# Mutating a nanobody against a stringent starvation protein A homolog

The target was the GST C-terminal domain of the stringent starvation protein A homolog from Histophilus somni, and the binder was a nanobody (VHH).

Target sequence: YPVSRGKSRLLMLRIEQDWYPVLEKAEKGSESERAIALKQLKEEILAIAPVFSQSLYFMSEEFRLVDCYIAPLLWRMQQLGVVFTGTGSKAIKSYMERVFQRDSFLQSVGEMTPKNLMEDK

Starting nanobody: QVQLVETGGGLVQPGGSLRLSCAASGFKVKNFIMGWARQVPGKGLEWVSRISFFGGTKYQDSVKGRFTISRDNAKSTVYLQMNSLKPEDTAVYYCAKGSMVGRGIQVLWGQGTQVTVSS

Backbone model:
């Protein structure tokens, strides 16, 4: 069954509480800790792969707040070199291709200008 | 240490061509969204082109069909082939590396290379 709009808040909570901490372990950990964490994330995300193909965006035909939770997580996994394979991977990759090239997404998470990087660290 | 170094700028007549190179160090270019932006004299900074994780490309409308972004992962280099150059293409061109930090985009810029198109 597709997840209703009323349940998107629960999914955002799951992403925040269950998935982001594992991503942080992958980013901060040793090579072996990273491999374990990324395997766990890949398996959990692939388990919901049909959600990525039900609509143009995550659970919706329009870009929404829940995309601001899942899309940055997927981006950070790509920065770690993750490759999705197997059943469901095409749906996840298609979602990423739609969102990461969308100007409105890039604007919603920040401007890509030299001024953004010329600010004090 | 992560660095981006642009080369290949210069003076060219209208209708000419230039190829910009962006040598990257300290990371794998295939794992990031890479791109080019330009600072036009008297105007703000604008995006020119970007290339995503999967090789997909995107271009500003004013350069479509004239400019081509590409990358060579083995050489850690991103290119911008600029053909049919016009005076309005005169700008400082910056290579860009787009990273997601937290849930916001952080962009690393090179020092830039001047392109001047003069009749």
């Amino acid at each position: 069954y597709p997840v209703s709009r009323g349940k998107s808040r629960l999914l955002m909570l799951r992403i925040e509480q269950d998935w982001y901490p594992v991503l942080e372990k992958a980013e901060k950990g040793s090579e072996s800790e990273r491999a374990i964490a990324l395997k766990q994330l890949k398996e959990e995300i692939l388990a919901i792969a049909p959600v990525f193909s039900q609509s143009l965006y995550f659970m919706s035909e329009e870009f929404r707040l829940v995309d601001c939770y899942i899309a940055p997580l997927l981006w950070r996994m790509q920065q770690l070199g993750v490759v999705f394979t197997g059943t469901g991977s095409k749906a996840i990759k298609s979602y990423m291709e739609r969102v990461f090239q969308r100007d409105s997404f890039l604007q919603s998470v920040g401007e890509m200008t030299p001024k953004n990087l010329m600010e004090d660290k | 240490q992560v660095q981006l170094v642009e080369t290949g700028g210069g003076l060219v007549q209208p209708g000419g061509s230039l190829r910009l190179s962006c040598a990257a160090s300290g990371f794998k270019v295939k794992n990031f969204i890479m791109g080019w932006a330009r600072q036009v004299p008297g105007k703000g900074l604008e995006w020119v082109s970007r290339i995503s994780f999967f090789g997909g490309t995107k271009y500003q409308d004013s350069v479509k069909g004239r400019f081509t972004i590409s990358r060579d992962n083995a050489k850690s280099t991103v290119y911008l082939q600029m053909n049919s150059l016009k005076p309005e293409d005169t700008a400082v061109y910056y290579c860009a590396k787009g990273s997601m930090v937290g849930r916001g985009i952080q962009v690393l810029w090179g020092q830039g290379t001047q392109v001047t198109v003069s009749s």

Residues are numbered sequentially along each chain, not by an antibody scheme. The site was mostly helical, with a hydrophobic patch formed by target P72, W75, F100, L106 and V109. It also included the acidic E16, E97 and D103, and a loop carrying M112 and P114. The starting nanobody met the helices with its three binding loops, CDR1 to CDR3, and laid framework residues against the target loop.

All structures and binding effects were evaluated in silico, not measured.

## Step 1: I33N

For the I33N variant, predicted affinity fell sharply relative to the starting design. Binder I33, in CDR1, had rested against target W75; with asparagine there, the nanobody could not be placed reliably. A polar amide was probably a poor substitute for a hydrocarbon beside the indole ring. The starting design remained the running best.

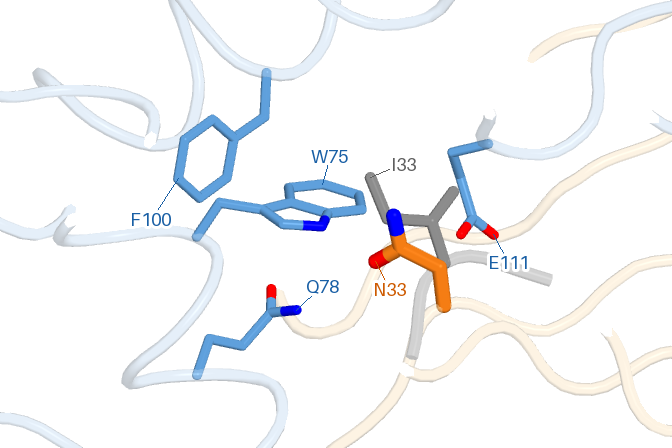
I33N near target W75, Q78, F100 and E111, with the old side chain gray, the new one orange and target residues blue. Only one of the repeated predictions is pictured each time, with dashes for its possible hydrogen bonds; some don't hold up in repeat predictions, and the text doesn't count them.

## Step 2: Q106E

The Q106E form of the binder was predicted to grip the target more tightly. Neither glutamine nor the negatively charged glutamate kept a consistent target contact at this CDR3 position. Elsewhere, binder L45 gained contact with target L117, while binder W47 lost its hydrogen bond to the backbone of target M112. These shifts did not explain the gain. Q106E was carried forward.

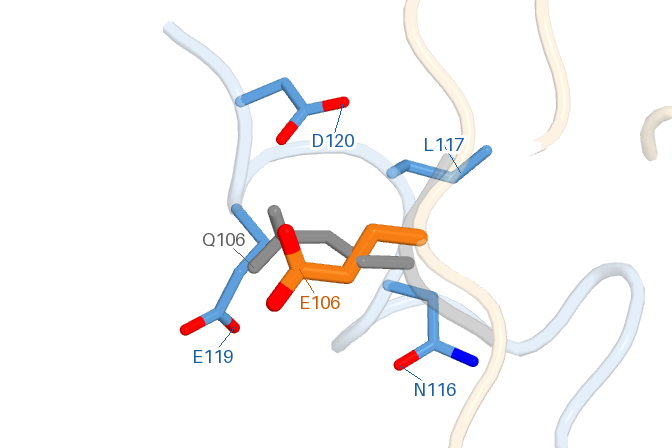
Q106E with target N116, L117, E119 and D120.

## Step 3: R103E

Under R103E, modelled binding was far worse. Binder R103, in CDR3, had formed a salt bridge with target E16 and lain against Y20 and P72. The variant had no dependable bound arrangement, plausibly because reversing the charge turned attraction to E16 into repulsion. Arginine stayed.

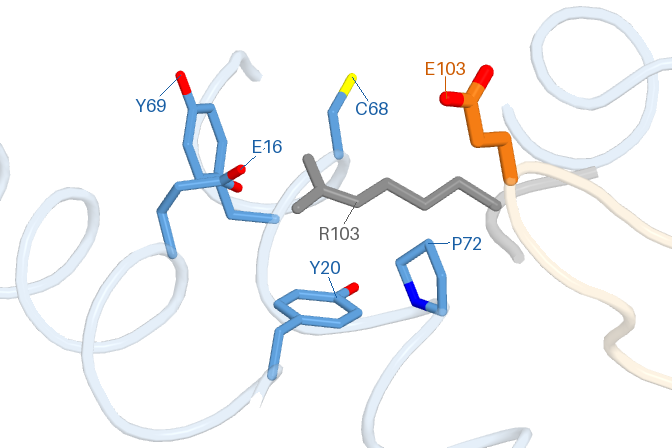
R103E laid onto the earlier design's pose, with target E16, Y20 and P72.

## Step 4: G98L

Binding was computed for G98L, which helped. Glycine at this CDR3 position had only grazed target W75 and Q79, whereas leucine settled against W75. The added side chain probably filled empty space and shielded more of the ring from water. G98L joined Q106E in the running best.

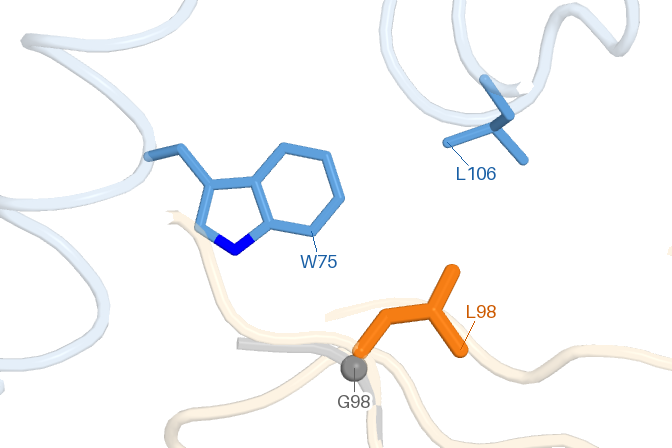
G98L with target W75 and L106.

## Step 5: G56Y

The binder with G56Y roughly matched the running best in predicted binding. Binder G56, in CDR2, had lightly brushed target E97 and Q101, and tyrosine made fuller contact with Q101. Covering a flexible polar side chain may have offered little reward, and the mutation was not kept.

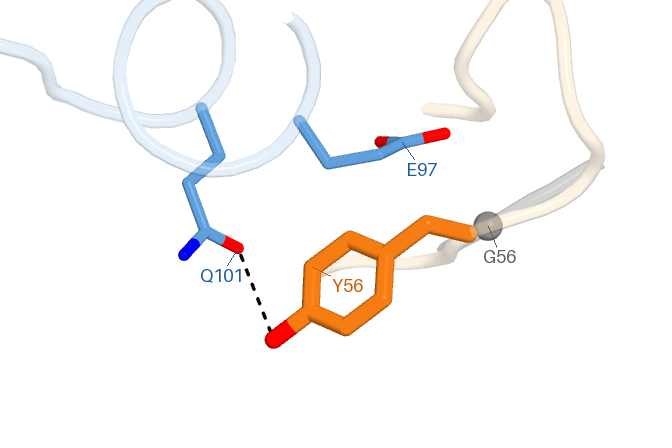
G56Y with target E97 and Q101.

## Step 6: G56N

For the G56N variant, predicted affinity stayed about level. The smaller, polar asparagine leaned against target E97, which glycine had only skimmed. As with tyrosine, an added contact did not amount to an advantage, so glycine remained.

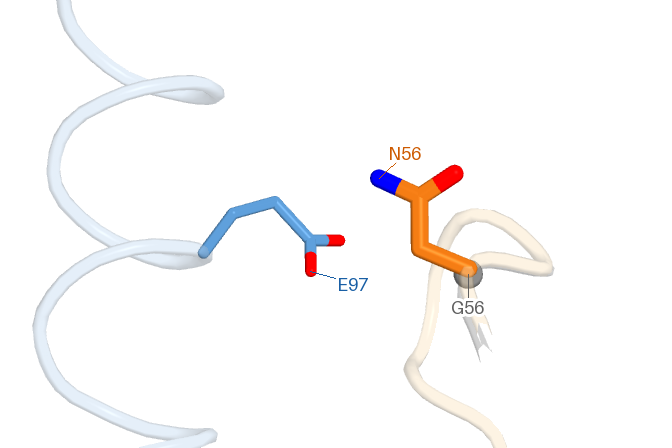
G56N with target E97.

## Step 7: F54M+L98D

The F54M+L98D form was predicted to hold the target far less tightly. Binder F54, in CDR2, had nestled among target Q78, K93, M96 and E97, while binder L98 had covered target W75. The variant's placement was too uncertain to assign new contacts. Burying a charged aspartate beside W75 could have been costly, as could trading a rigid ring for flexible methionine, but the effects could not be separated. Both mutations were dropped.

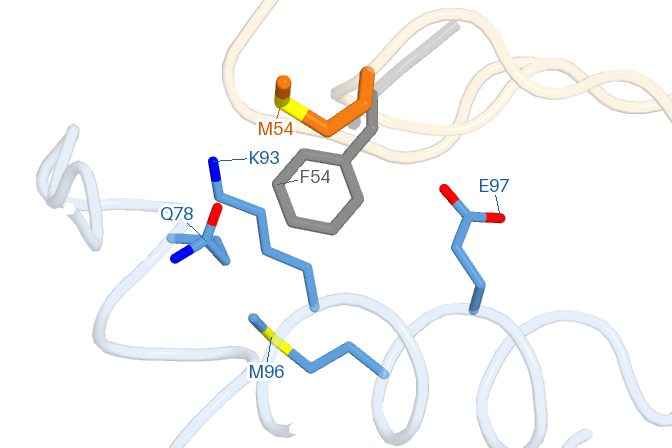
F54M laid onto the earlier design's pose, with target Q78, K93, M96 and E97.

## Step 8: R50E+F54R

Under R50E+F54R, computed binding was far worse. Binder R50, in CDR2, had made a salt bridge with target D103, a hydrogen bond to the Q101 backbone and contact with L106. No trustworthy complex emerged for the variant. Glutamate may have repelled D103, and arginine in place of binder F54 would have brought positive charge near target K93 and the nonpolar M96. Either could have done the damage, and neither was kept.

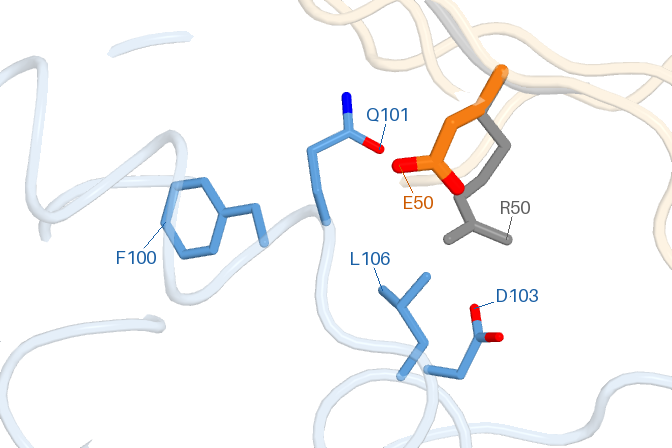
R50E laid onto the earlier design's pose, with target F100, Q101, D103 and L106.

## Step 9: F54V+R103K

The binder with F54V+R103K was predicted to underperform the running best. Valine still touched target E97 but no longer reached Q78, K93 or M96. Lysine preserved the salt bridge to target E16 and the contacts with Y20 and P72, adding Y69, while binder M100 picked up target F105. The lost contacts pointed to the shorter valine as the likelier cause, although this step did not isolate it. The pair was discarded.

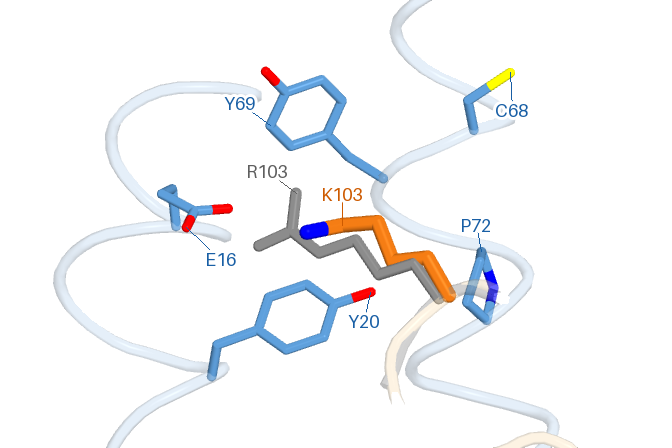
R103K with target E16, Y20, Y69 and P72.

## Step 10: R50N+S52H

For the R50N+S52H variant, predicted affinity fell. Asparagine lost arginine's bonds to target D103 and Q101 and scarcely reached L106. Binder S52, also in CDR2, had hydrogen-bonded to target E97; histidine instead lay against E97 and Q101 and bonded to Q101.

Other contacts were both gained and lost: binder F53 reached target M96, for example, while binder K58 lost its bond to the target Q101 backbone. The missing salt bridge was a plausible cause, but histidine could have contributed. Neither mutation was retained.

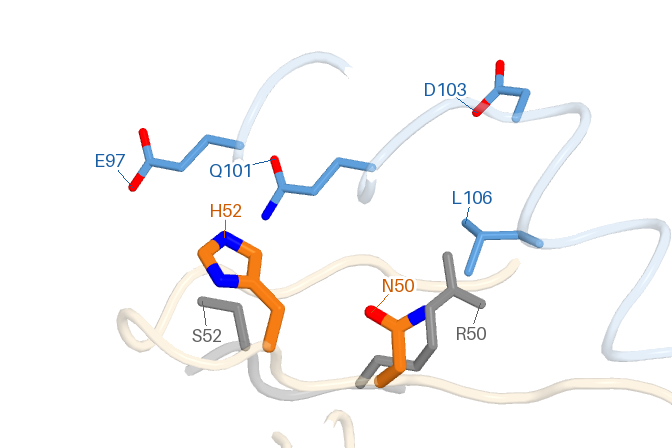
R50N+S52H with target E97, Q101, D103 and L106.

## Step 11: S52L+G104R

The S52L+G104R form was predicted to grip the target more tightly. Leucine gave up serine's hydrogen bond to target E97 and fitted against E97, F100 and Q101. In CDR3, the new arginine only skimmed target V109, as glycine had, while binder M100 gained contact with that valine.

Extending nonpolar contact to target F100 was the most visible explanation, but an effect of arginine on charge or loop shape could not be excluded. Both mutations entered the running best.

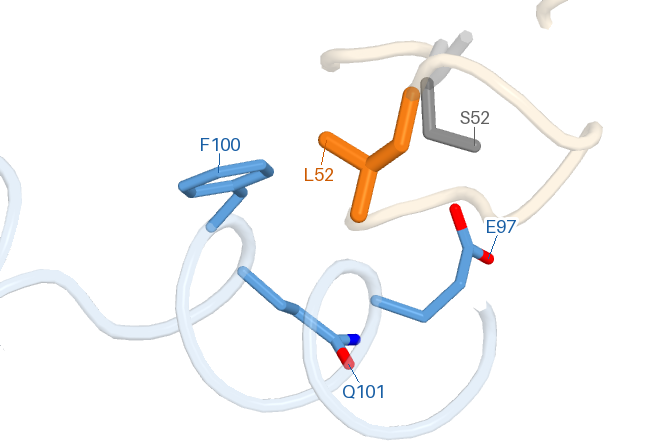
S52L with target E97, F100 and Q101.

## Step 12: F32T

Under F32T, modelled binding was essentially unaffected. Binder F32, in CDR1, had rested on target Q79, whereas the small threonine made no lasting target contact. That ring therefore seemed to contribute little at the interface. With nothing gained, F32 stayed.

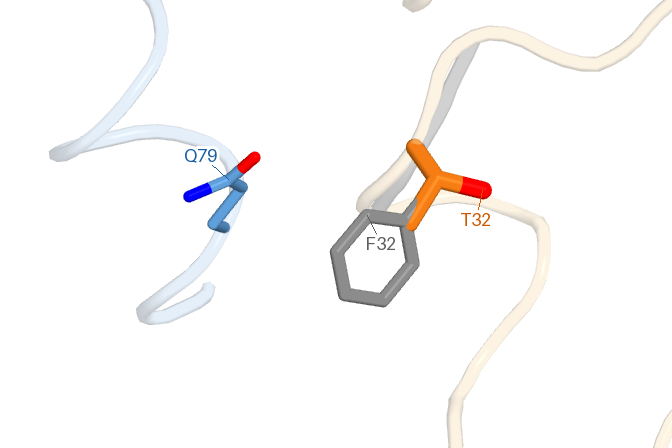
F32T with target Q79.

## Step 13: S99D

Binding was computed for S99D, which neither helped nor hurt appreciably. Serine and aspartate at this CDR3 position both made only glancing contact with target W75 and Q79, although binder I105 lost touch with target L106. The new charge was probably tolerated because it was not pressed into the hydrophobic patch. It was not carried forward.

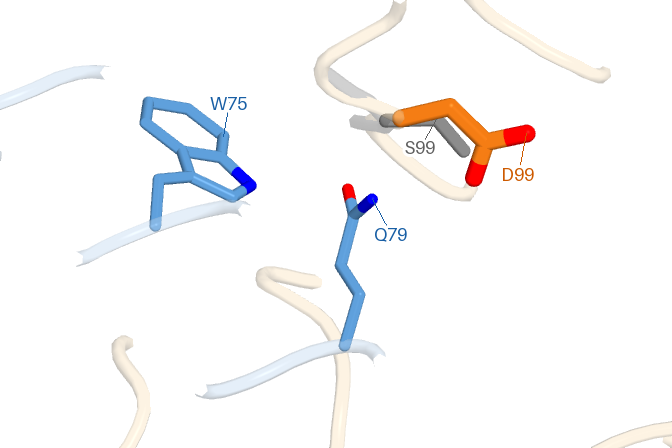
S99D with target W75 and Q79.

## Step 14: I105V

The binder with I105V about equalled the running best in predicted affinity. Binder I105, in CDR3, had contacted target W75, L106 and V109. Valine, one carbon smaller, exchanged L106 for M112 and preserved the backbone-to-backbone hydrogen bond with V109. Either branched hydrophobic side chain appeared adequate, and isoleucine was retained.

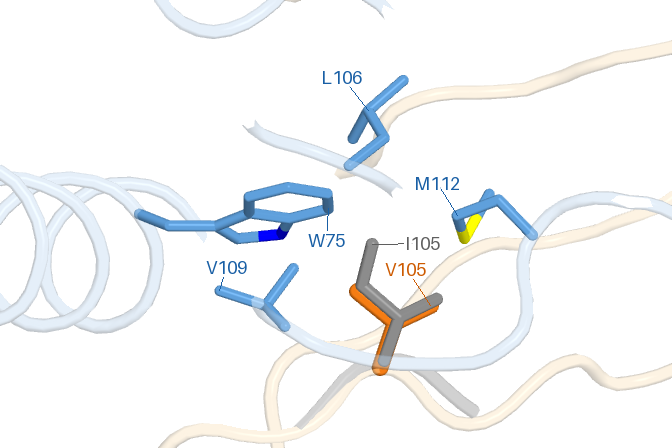
I105V with target W75, L106, V109 and M112.

## Step 15: F54Y

For the F54Y variant, predicted affinity stayed roughly level. Tyrosine maintained contact with target Q78, K93 and M96 and added a hydrogen bond to Q78, but lost the contact and backbone hydrogen bond with E97. Binder W109 gained target T113, while binder W47 lost its bond to the target M112 backbone. With the ring preserved, these exchanges apparently balanced out. F54 remained.

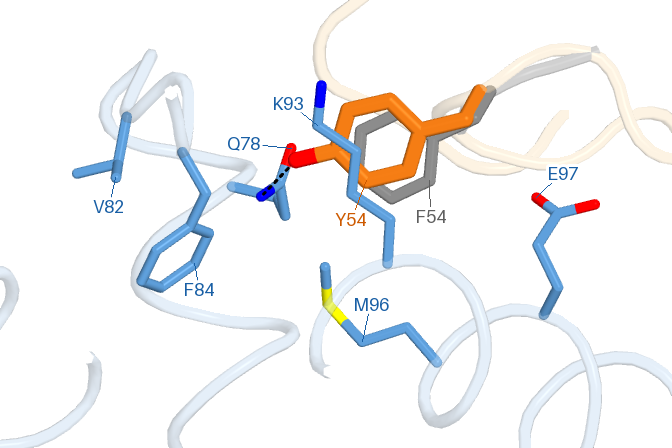
F54Y with target Q78, K93, M96 and E97.

## Step 16: R103K

The R103K form was expected to hold the target about as tightly as the running best. Lysine reproduced arginine's salt bridge with target E16 and its contacts with Y20 and P72, suggesting that either long, positive side chain would serve. This also strengthened the case against F54V in step 9, although the surrounding design had since changed. Arginine was kept.

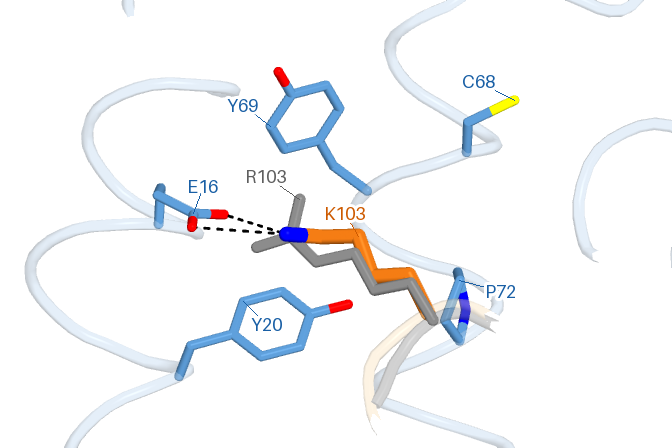
R103K with target E16, Y20, C68, Y69 and P72.

## Step 17: F53L+K58L

Under F53L+K58L, predicted binding was far worse. In CDR2, binder L53 still touched target Q78 and F100 but lost phenylalanine's contact with W75. Binder L58 stayed against target Q101, without lysine's hydrogen bond to that backbone or its salt bridge to D103. Aromatic contact and charge pairing vanished together, so neither alone could be blamed. The pair was rejected.

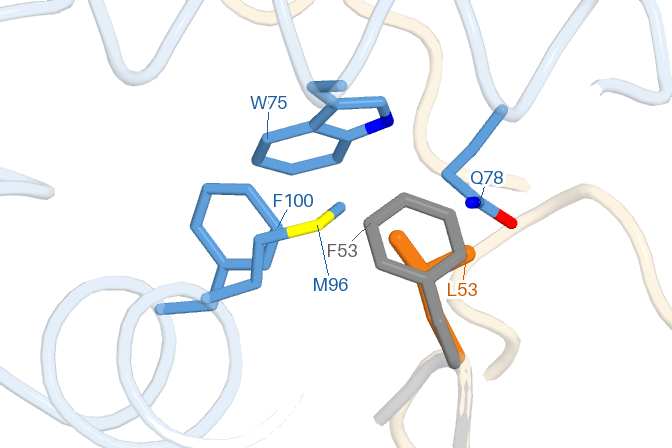
F53L with target W75, Q78, M96 and F100.

## Step 18: G56Q

Binding was modelled for G56Q, which made little difference. In the running best, the backbone of binder G56 now hydrogen-bonded to target E97; glutamine lacked that bond and only brushed E97 and Q101. The bond was apparently dispensable, consistent with the earlier tolerance here. Glycine stayed.

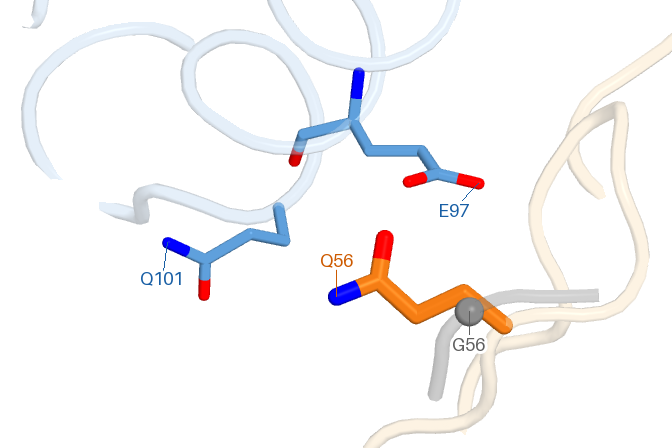
G56Q with target E97 and Q101.

## Step 19: F32W+F53S

The binder with F32W+F53S fell short of the running best in predicted binding. Tryptophan rested on target Q79 as phenylalanine had. Serine hydrogen-bonded to target Q78 but gave up the ring's packing against W75, Q78 and F100.

Elsewhere, binder R50 gained a hydrogen bond to target Q101, but binder W47 and G56 lost their hydrogen bonds and binder K58 lost its salt bridge. Removing the F53 ring seemed the likelier cause, though it was never tested alone. Both mutations were dropped.

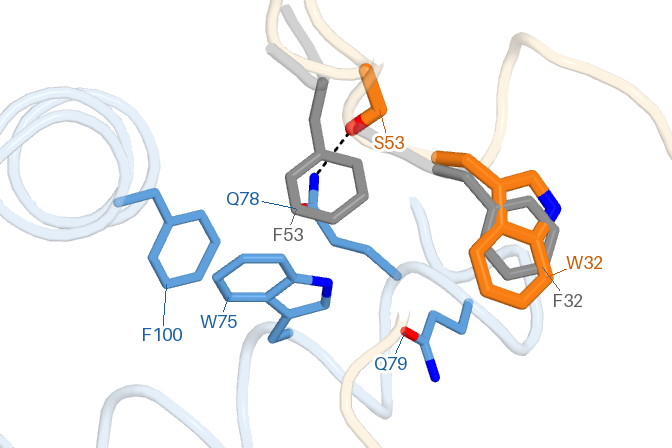
F32W+F53S with target W75, Q78, Q79 and F100.

## The final design

The overall best design carried S52L+G98L+G104R+Q106E. It was predicted to bind far better than the starting nanobody, and its interface was modelled with confidence.

Final sequence: QVQLVETGGGLVQPGGSLRLSCAASGFKVKNFIMGWARQVPGKGLEWVSRILFFGGTKYQDSVKGRFTISRDNAKSTVYLQMNSLKPEDTAVYYCAKLSMVGRRIEVLWGQGTQVTVSS

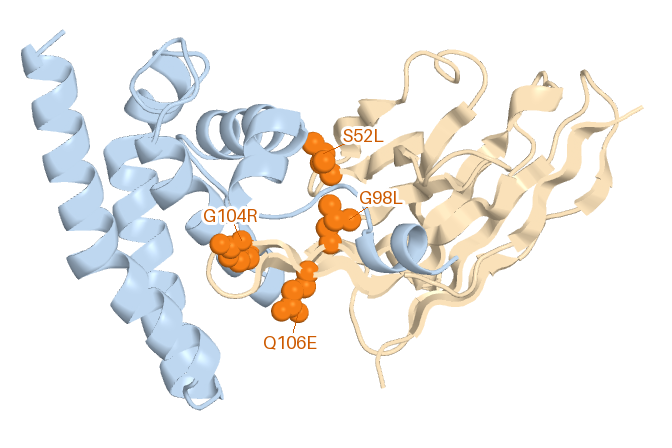
The whole final complex, with the target pale blue, the binder pale orange and side chains that differ from the start as orange spheres.

## What this target wants from a binder

The predictions favored hydrophobic cover over target W75 and F100, supplied by binder I33, F53, L98 and either isoleucine or valine at position 105. Binder L52 extended that cover, though its benefit was seen only together with R104. Binder position 54 did best with an aromatic ring, phenylalanine or tyrosine, lying against target Q78, K93 and M96.

Around this patch, the predictions favored positive side chains facing the target's acids: arginine or lysine at binder position 103 for target E16, and binder R50 and K58 for target D103. Binder E106 was also favored, for reasons the contacts did not reveal. Binder M100 and the framework residues L45, W47 and W109 added contacts but were never varied, while the substitutions tried at binder positions 32, 56 and 99 made little difference on their own.

The clearest things to avoid in the binder were a polar asparagine at position 33 and a negative charge at 103. With the caution due to paired mutations, the predictions also argued against aspartate at 98, removing the rings at 53 or 54, and giving up the positive charges at 50 or 58.